# Interface substitutions in a minibinder designed against Maritalea sarcosine oxidase

Target, sarcosine oxidase from Maritalea (possibly a single domain): MSSDATNSTLEMDQGVTIGQSLDHPGQSFTVELMGEKSRFSLRLRESNVAAFAKATGLALPTKINSAYRDDDALIMCLAPDEWLIIAAPETGAPLQEKCKRHTASPFSLVDVSHRNVAFHIGGEGAAQLINVGCPLDVDLAAFPVGKCTRTIFERAEIVLFRETETIFHIEIWRSFAPYFLSVLSNGGQAQ

Starting design, a 65-residue minibinder: MPKLTEEEKKQLKALQDAVQKLITALEKLVAASPGNYELQARLEAMERAAERINREIFDIRFDFS

Here is the predicted structure of the unmutated complex.
């Protein structure tokens, strides 16, 4: 154990953790490590988006920091020519095959499934907990449902997406996941 | 402005495919190495460099098409 014997740390293998904000007692949060996903980084120039989307059936949002979300997939536009696609593990291979059949224009599709893990952080204390390491204003008015962005969490790069009014989805490189949880413990403690 | 020949297009696509496979392989090795933080850091530096190469190949394929 580290030097803090009273620390109720957030752990990688706890499933759903319920905790309370250290700065605002009574505001609770949940932290959940999500199961494995298929993940693809797609690069495609703006001029080719309509044809690619038609050929593949992908709903590619074109407004930066917007997302398409349904039960099967989350597709986040992170830059004018960049999307992060997250899908259930069984749907990744069919998606990749659809994209590979499109030969009319250049694109890049990289399988990044193993690079990231995802956390869901929810509840009344969620925004404040995220702000322990993330400098953005993530309150609902500034970061509404469906907004996504690439940002930082202390020394780690993350992608932040608001799933619902109360739940954030956070993508982070797998190797930084223990660090992420360690930093979160500075703003909240597990119950 | 010179466009890519058909052979150049073929070789650039093959090169991009190879770099994409390298990226995924590095990610899999990081995932298979829990707790080996020094190895993970070195592999991730390699992955970030490969991502820059992949982006450059993609840009060339588009800009010279």
């Amino acid at each position: 154990m580290s030097s803090d014997a009273t620390n109720s740390t957030l752990e990688m293998d706890q499933g759903v953790t319920i905790g309370q904000s250290l700065d605002h007692p009574g505001q609770s949060f949940t932290v959940e490590l999500m199961g494995e996903k298929s993940r693809f980084s797609l690069r495609l120039r703006e001029s080719n988006v309509a044809a690619f989307a038609k050929a593949t059936g992908l709903a590619l949002p074109t407004k930066i920091n917007s997302a398409y979300r349904d039960d099967d997939a989350l597709i986040m536009c992170l830059a004018p020519d960049e999307w992060l696609i997250i899908a259930a593990p069984e749907t990744g291979a069919p998606l990749q095959e659809k994209c590979k059949r499109h030969t009319a224009s250049p694109f890049s599709l990289v399988d990044v499934s193993h690079r990231n893990v995802a956390f869901h952080i929810g509840g009344e204390g969620a925004a404040q907990l995220i702000n322990v390491g993330c400098p953005l204003d993530v309150d609902l008015a500034a970061f509404p449902v469906g907004k996504c962005t690439r940002t930082i969490f202390e020394r780690a790069e993350i992608v932040l997406f608001r799933e619902t009014e109360t739940i954030f989805h956070i993508e982070i490189w797998r190797s930084f996941a223990p660090y992420f949880l360690s930093v979160l413990s500075n703003g909240g403690q597990a119950q | 402005m010179p466009k890519l020949t058909e052979e150049e297009k073929k070789q650039l696509k093959a090169l991009q495919d190879a770099v994409q496979k390298l990226i995924t392989a590095l990610e899999k090795l990081v995932a298979a190495s829990p707790g080996n933080y020094e190895l993970q850091a070195r592999l991730e530096a390699m992955e970030r460099a490969a991502e820059r190469i992949n982006r450059e190949i993609f840009d060339i394929r588009f800009d010279f098409s």

The site centres on a target strand running from Ser108 to Asp111 and the loop that continues to Arg115. To one side lie the target's Arg43, Arg45, Asp81, Pro106 and Phe107, and to the other its Glu157 and Trp173 to Phe176. Helix 1 of the binder follows the strand and loop, while helix 2 reaches from the target's Trp173 to its Arg45.

All structures and outcomes here are computed, with no experimental confirmation. Substitutions always refer to the binder. Each variant is built on and compared with the reference, the best design up to that point, which is initially the starting design.

## The His114 loop and the start of helix 2

E27Q replaces a helix 1 glutamate that rests against the target's Val112, His114 and Arg115. With this substitution, affinity for the target will probably increase, and the variant becomes the reference. Gln27 keeps the same partners, so the contacts alone do not explain the gain. One possibility is that a neutral side chain is easier to bury against this loop than a carboxylate, even with an arginine nearby.

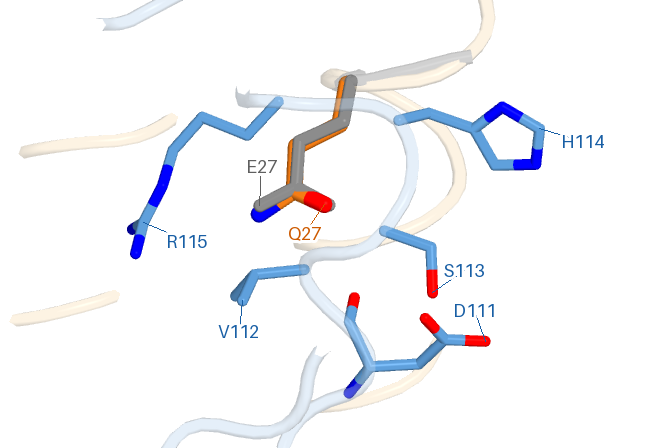
E27Q beside target residues Asp111 to Arg115, with the old side chain in gray, the new one in orange and the target's residues in blue. Dashes in these pictures mark polar contacts in a single prediction; the text goes by what most predictions agree on, which may be fewer bonds.

Y37E alters a helix 2 tyrosine that has no stable contact with the target. The substitution is predicted to leave the interaction essentially alone, and the reference stands. Glu37 finds no lasting partner either, which suggests that the position is too peripheral for a change in size and charge to matter.

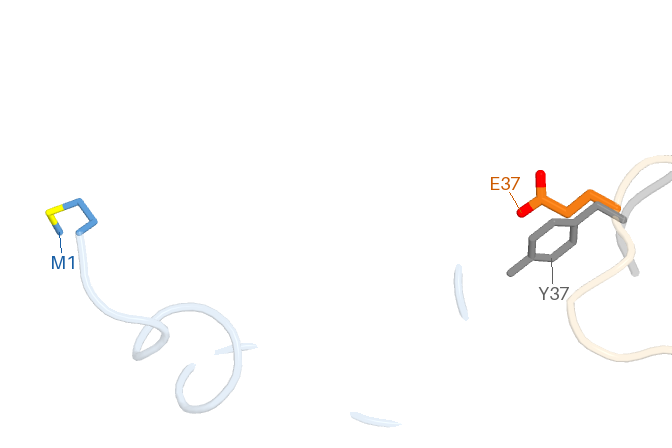
Y37E, shown with the target's Met1.

## Helix 2 and the Ser108 strand

E44Q/N54D changes two polar residues of helix 2. Binder Glu44 lies against the target's Trp173 and hydrogen-bonds to its Ser175, while binder Asn54 hydrogen-bonds to the target's Ser108. The variant behaves as a compromised binder in the prediction and is set aside. Both new residues retain the old contacts, but a negative charge has moved along the helix. Glutamine may accept the serine's hydrogen bond less well, or aspartate may be costly to bury beside the strand; the pair cannot separate these effects.

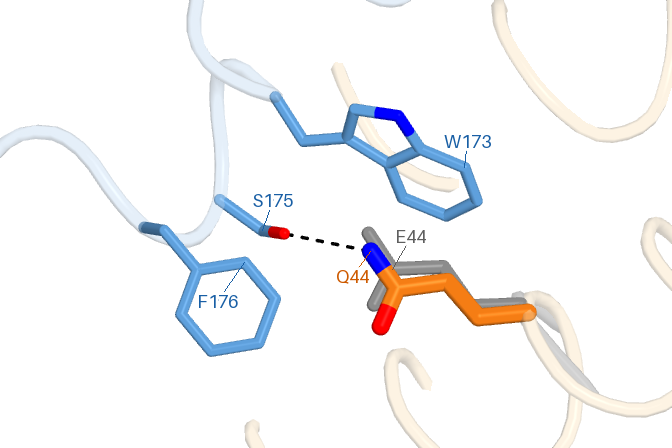
E44Q, shown with the target's Trp173, Ser175 and Phe176.

F58Q replaces the helix 2 phenylalanine that sits among the target's Arg43, Leu44, Arg45, Pro106 and Phe107. Affinity is expected to decrease, so Phe58 stays. Gln58 still touches the target's Pro106 and Phe107 and forms hydrogen bonds to the backbone of Pro106 and Ser108, but it no longer reaches the Arg43 to Arg45 segment. The new polar contacts apparently cannot replace a broad, nonpolar ring that spans both sides of the patch.

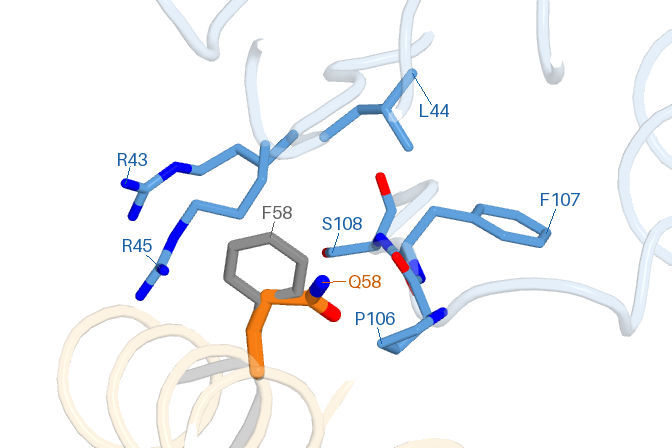
F58Q, shown with target residues Arg43 to Arg45 and Pro106 to Ser108.

Q27Y puts an aromatic ring in place of the glutamine facing the target's Val112, His114 and Arg115. It has little computed effect on the interaction, and Gln27 is retained. Tyr27 meets the same loop residues, but binder Glu47 loses contact with the target's Trp173 and binder Glu51 loses its salt bridge to the target's Arg115. Any benefit of the ring may be offset by these losses. The tie also fits the idea that being uncharged matters more here than exact shape.

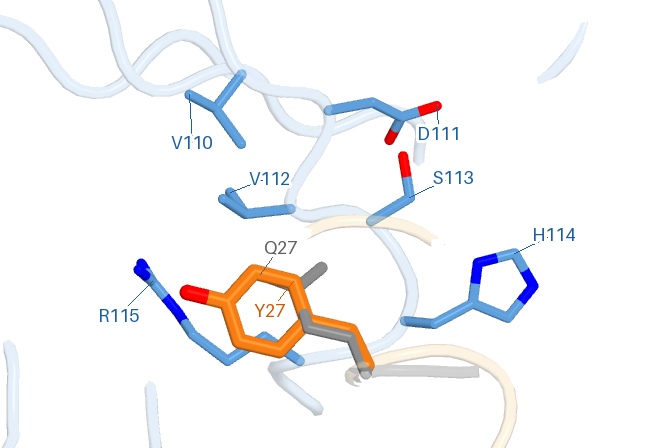
Q27Y, shown with target residues Val110 to Arg115.

N54Q lengthens by one methylene the side chain that hydrogen-bonds to the target's Ser108. The modelled result is a severely compromised binder, and Asn54 is kept. Gln54 preserves the hydrogen bond and adds packing against the target's Val110, while binder Gln16 gains a hydrogen bond to the backbone of the target's Phe107. These additions do not account for the loss. The longer side chain may have to strain to fit a space that suits asparagine.

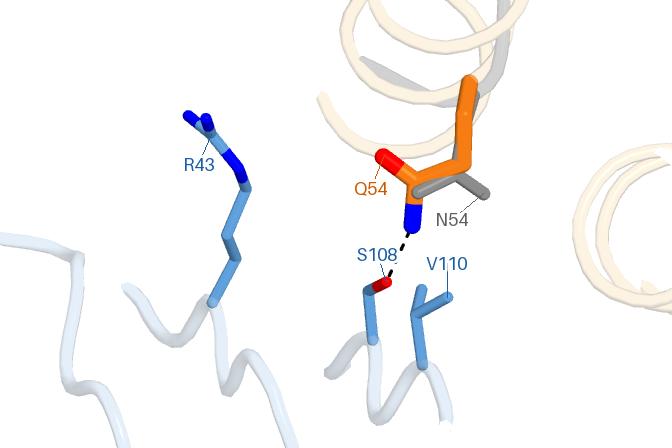
N54Q, shown with the target's Arg43, Ser108 and Val110.

## Helix 1 and the edges of the site

Q20E/L43I combines a substitution on each helix. In the reference, binder Gln20 hydrogen-bonds to the target's Ser108 and the backbone of its Leu109, and lies against its Val110; binder Leu43 makes no persistent target contact. Affinity will probably increase with this pair, and both substitutions enter the reference alongside E27Q. Glu20 reproduces the glutamine's contacts and Ile43 remains off the interface, leaving the gain unexplained. A better hydrogen-bond acceptor or a change in the binder's own packing could contribute, but neither substitution can be credited individually.

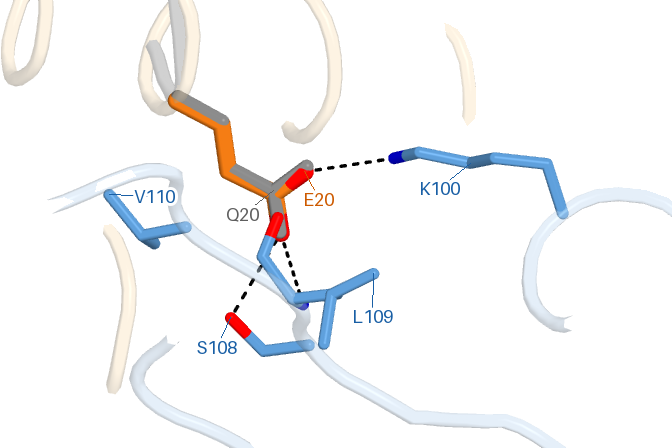
Q20E, shown with the target's Lys100, Ser108, Leu109 and Val110.

Q16H/E44Q changes binder Gln16, which only grazes the target's Phe107 and Ser108, and binder Glu44, the partner of the target's Trp173 and Ser175. The pair is predicted to weaken the interaction greatly and is not adopted. His16 makes only marginal contact with the strand. Gln44 keeps the old contacts and adds hydrogen bonds to the target backbone at Arg115, Arg174 and Ser175, as binder Gln27 does at Asp111, Ser113 and His114. Meanwhile, binder Glu20 and Thr24 lose their hydrogen bonds to the strand. This exchange suggests that helix 1 has slipped into a less favorable position.

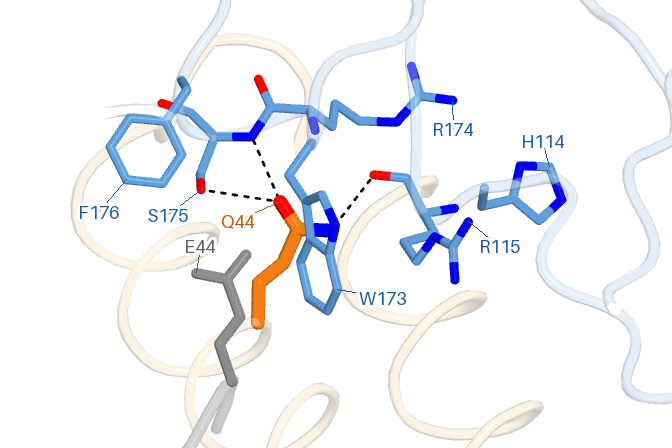
E44Q, shown with the target's His114, Arg115 and Trp173 to Phe176.

Q16H/Q40E pairs the same substitution at the strand's edge with one at binder Gln40, which brushes the target's Ser175. The variant is computed to be a much poorer binder, and the reference is unchanged. His16 now presses on the target's Ser108 and Glu40 on its Arg174. Binder Gln27 and Ala31 gain contacts with the target's His114, and binder Glu47 with its Arg115. However, binder Thr24 loses its hydrogen bond to the backbone of the target's Asp111, and binder Lys28 leaves the target's His114. Recurrence of the loss points toward Q16H without isolating it.

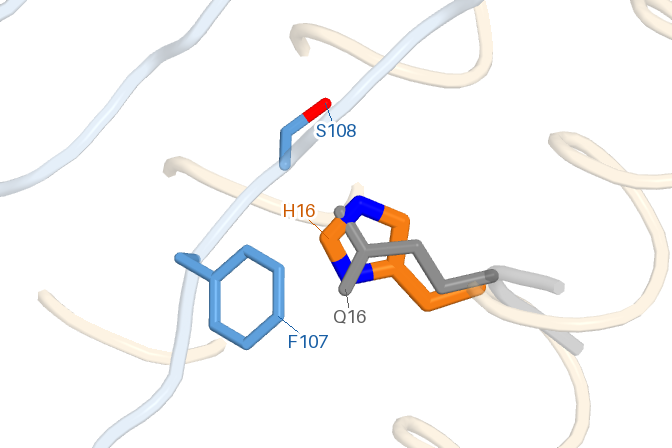
Q16H, shown with the target's Phe107 and Ser108.

V30F enlarges a helix 1 valine that is barely within reach of the target's Ser175. Affinity is expected to fall sharply, so Val30 remains. Phe30 makes fuller contact with that serine, but the salt bridge between binder Arg48 and the target's Glu157 disappears. A rigid ring probably gains little against a small polar residue and may crowd this end of the interface.

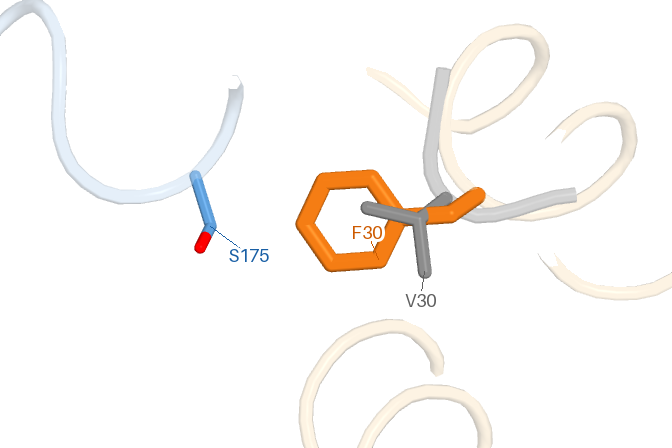
V30F, shown with the target's Ser175.

V30F/F62E combines that substitution near the target's Ser175 with replacement of binder Phe62, which lies on the target's Arg45 and Pro106. Together they greatly weaken the predicted interaction, and neither is kept. Phe30 here rests on the target's Arg174, while Glu62 retains the old packing and adds a salt bridge to the target's Arg45. Binder Gln27 gains a hydrogen bond to the backbone of the target's Asp111, binder Phe58 trades the target's Pro106 for its Ser108, and binder Arg55 loses its salt bridge to the target's Asp81. Because V30F is already damaging alone, the result shows only that F62E does not rescue it.

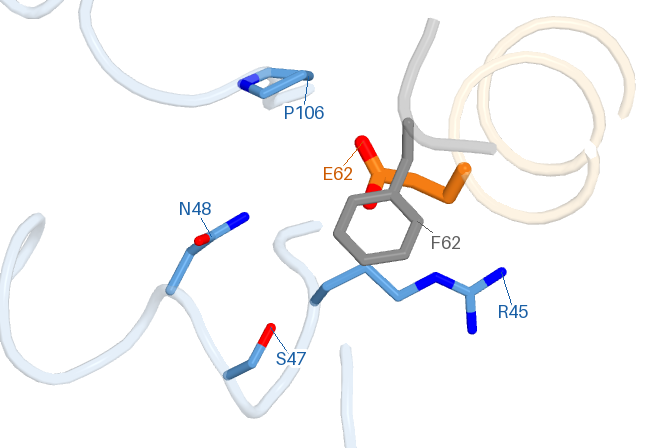
F62E, shown with the target's Arg45, Ser47, Asn48 and Pro106.

Q16H on its own replaces the glutamine that skims the target's Phe107 and Ser108. The variant behaves as a badly compromised binder in the model, and Gln16 stays. His16 settles against the target's Ser108, with no other evident change in contacts. The imidazole may fit poorly where a flexible amide can turn aside, although the contacts do not establish this. Q16H could therefore account for the losses in both earlier pairs containing it, which consequently say little about E44Q or Q40E.

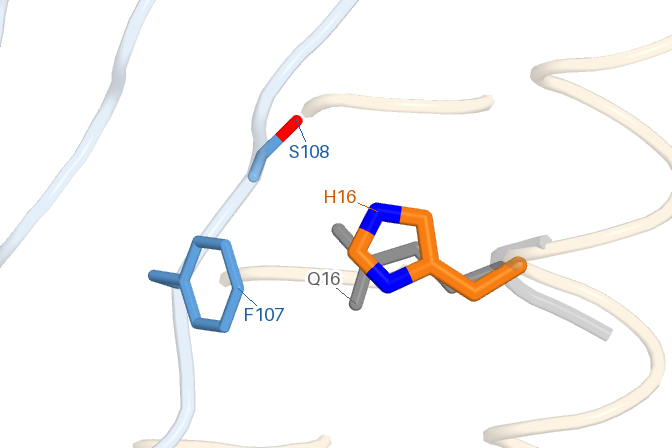
Q16H alone, shown with the target's Phe107 and Ser108.

## Around Val110 and the flanking patches

I23V/A31P alters binder Ile23, which rests on the target's Val110, and binder Ala31, which lightly touches the target's His114 and Arg174. Affinity will probably decrease with these changes, and the reference holds. Val23 still reaches the target's Val110, whereas Pro31 has no consistent target contact. Valine offers less nonpolar surface, and proline lacks the backbone NH needed for helical hydrogen bonding, so either could be responsible.

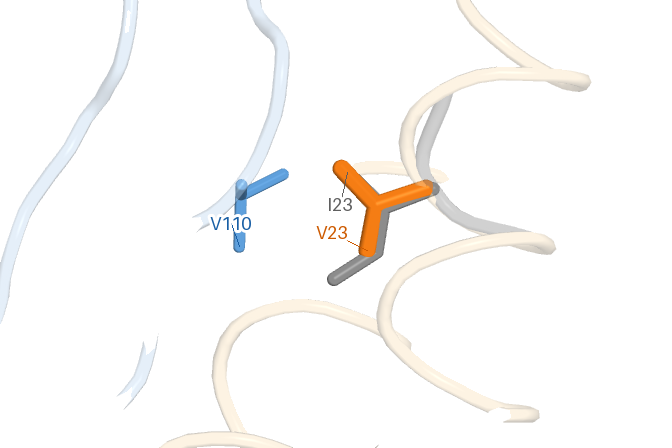
I23V, shown with the target's Val110.

Q40A truncates the helix 2 glutamine at the fringe of the target's Ser175. The predicted interaction is largely unaffected, and Gln40 is retained. Ala40 makes similarly faint contact with the serine, implying that the amide contributes little.

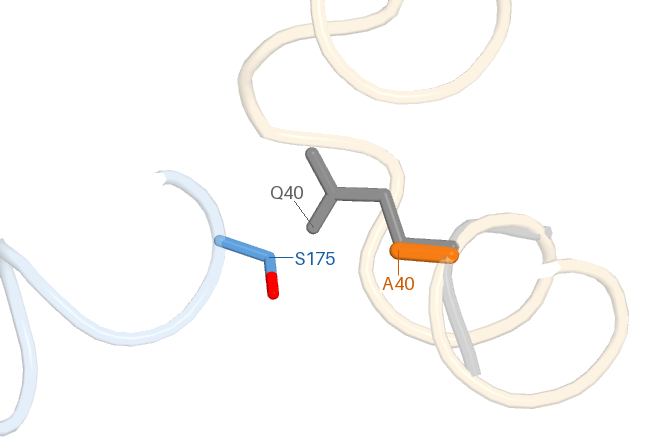
Q40A, shown with the target's Ser175.

I23F/V30Q enlarges both the isoleucine on the target's Val110 and the valine near its Ser175. The variant is modelled as a binder roughly equivalent to the reference and does not replace it. Phe23 covers the target's Val110 and Val112, while Gln30 lies against its His114 and hydrogen-bonds to the backbone of its Arg115. Binder Gln27 gains backbone hydrogen bonds to the target's Asp111 and Ser113. In exchange, binder Glu20 loses the target's Ser108 and Val110, and binder Thr24 loses its hydrogen bond to the target's Asp111. Gains and losses appear to balance. In this combination at least, position 30 accommodates a longer side chain that is flexible and polar.

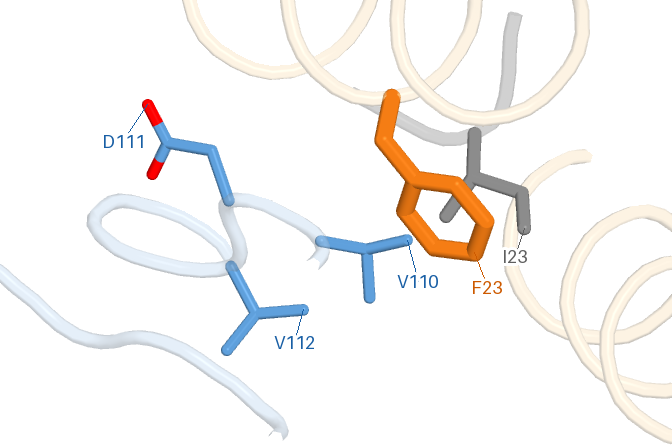
I23F, shown with the target's Val110, Asp111 and Val112.

E20Q/I23K restores glutamine at the position that hydrogen-bonds to the target's Ser108 and Leu109, and replaces the neighbouring isoleucine on the target's Val110. The pair is expected to weaken the interaction severely and is discarded. Both new residues touch the target's Val110, and Gln20 keeps the bond to its Ser108 but not to its Leu109. Binder Glu51 switches its salt bridge from the target's Arg115 to its Arg43, and binder Glu47 leaves the target's Trp173. A lysine charge beside a nonpolar valine is a plausible cause, though it is not tested separately.

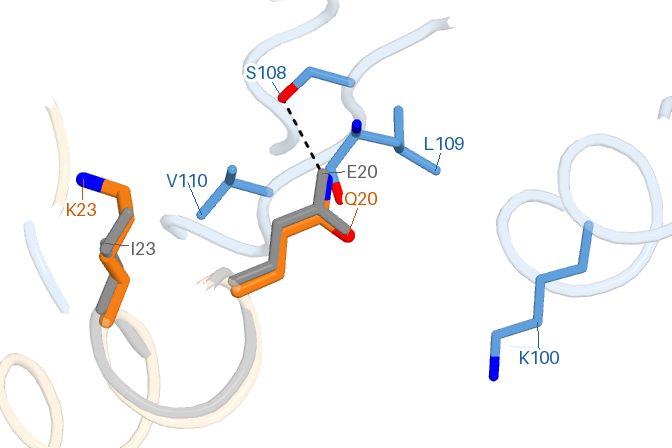
E20Q/I23K, shown with the target's Lys100, Ser108, Leu109 and Val110.

E47P/F58Q changes binder Glu47, which lies against the target's Trp173, and binder Phe58, which spans the target's Arg43 to Arg45 segment, Pro106 and Phe107. The prediction is of a heavily compromised binder, and neither substitution is carried forward. Pro47 still contacts the tryptophan, now joined by binder Val30. Gln58 hydrogen-bonds to the backbone of the target's Pro106 but again abandons the arginine segment, and binder Arg55 loses its salt bridge to the target's Asp81. The drop exceeds that for F58Q on an earlier reference, consistent with an added cost from a mid-helix proline.

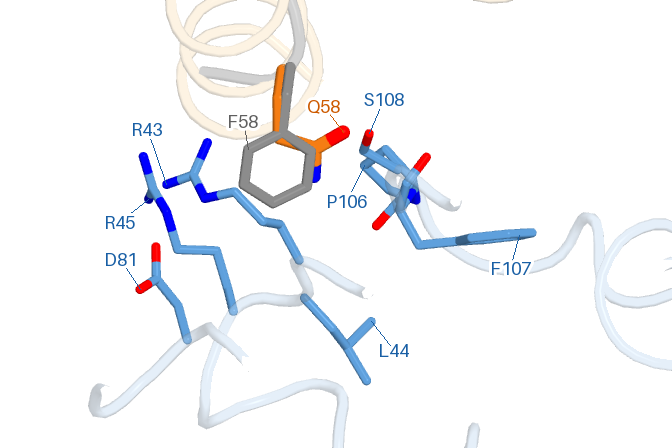
F58Q, shown with the target's Arg43 to Arg45, Asp81 and Pro106 to Ser108.

E20A removes the carboxylate that hydrogen-bonds to the target's Ser108 and Leu109, shortening the side chain that rests on its Val110. Affinity will probably stay about the same, and Glu20 is kept. Ala20 only grazes the target's Leu109 and Val110, while binder Phe58 shifts contact from the target's Pro106 to its Ser108. The hydrogen bonds seem to offer little net benefit, or alanine's preference for helices may compensate. This cautions against attributing the gain from Q20E/L43I to the carboxylate.

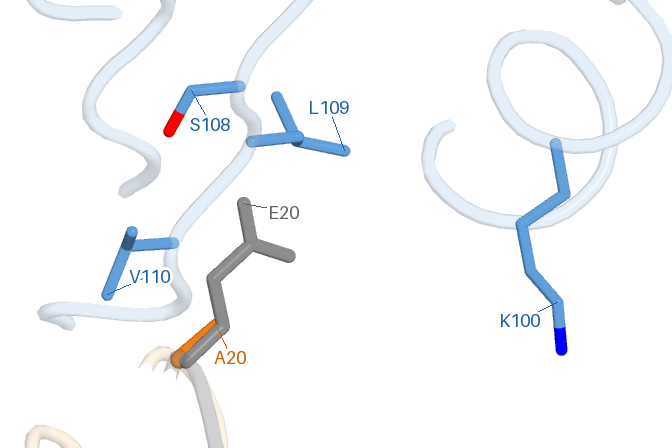
E20A, shown with the target's Lys100, Ser108, Leu109 and Val110.

## The resulting design and the preferences of the site

The best design overall carries Q20E/E27Q/L43I. Its interface is modelled with confidence, and it is predicted to bind far better than the starting design.

Final design: MPKLTEEEKKQLKALQDAVEKLITALQKLVAASPGNYELQARIEAMERAAERINREIFDIRFDFS

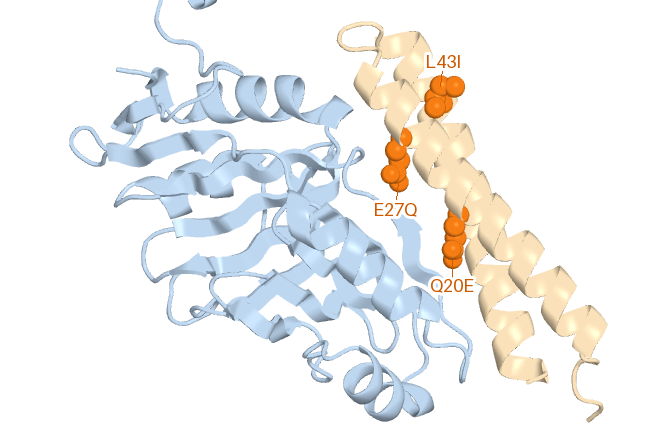
The final complex, with the target in pale blue, the binder in pale orange and the side chains that differ from the start as orange spheres.

On helix 1, the predictions favor an uncharged residue at position 27 against the target's Val112, His114 and Arg115, with glutamine and tyrosine about equal. Position 23 appears to need a substantial hydrophobic side chain on the target's Val110, although this evidence comes only from paired substitutions. Binder Thr24 and Glu20 hydrogen-bond to the strand, but position 20 tolerates alanine.

On helix 2, they favor the ring of Phe58 between the target's Pro106 and its Arg43 to Arg45 segment, and the short, neutral amide of Asn54 at the target's Ser108. The binder's Glu44, Glu47 and Arg48 cover the target's Trp173. Salt bridges join binder Arg48, Glu51 and Arg55 to the target's Glu157, Arg115 and Asp81, respectively, and binder Asp59 and Asp63 to its Arg45; their individual contributions are untested. Binder positions 37 and 40 accept glutamate and alanine, respectively, with little predicted effect.

The predictions disfavor histidine at binder position 16, phenylalanine at 30, and glutamine at 54 or 58. Lysine at 23 and proline at 31 or 47 are also suspect, on the evidence of pairs. Several disfavored variants gain hydrogen bonds or packing, so the predictions favor side chains that fit the existing space over those that merely add contacts.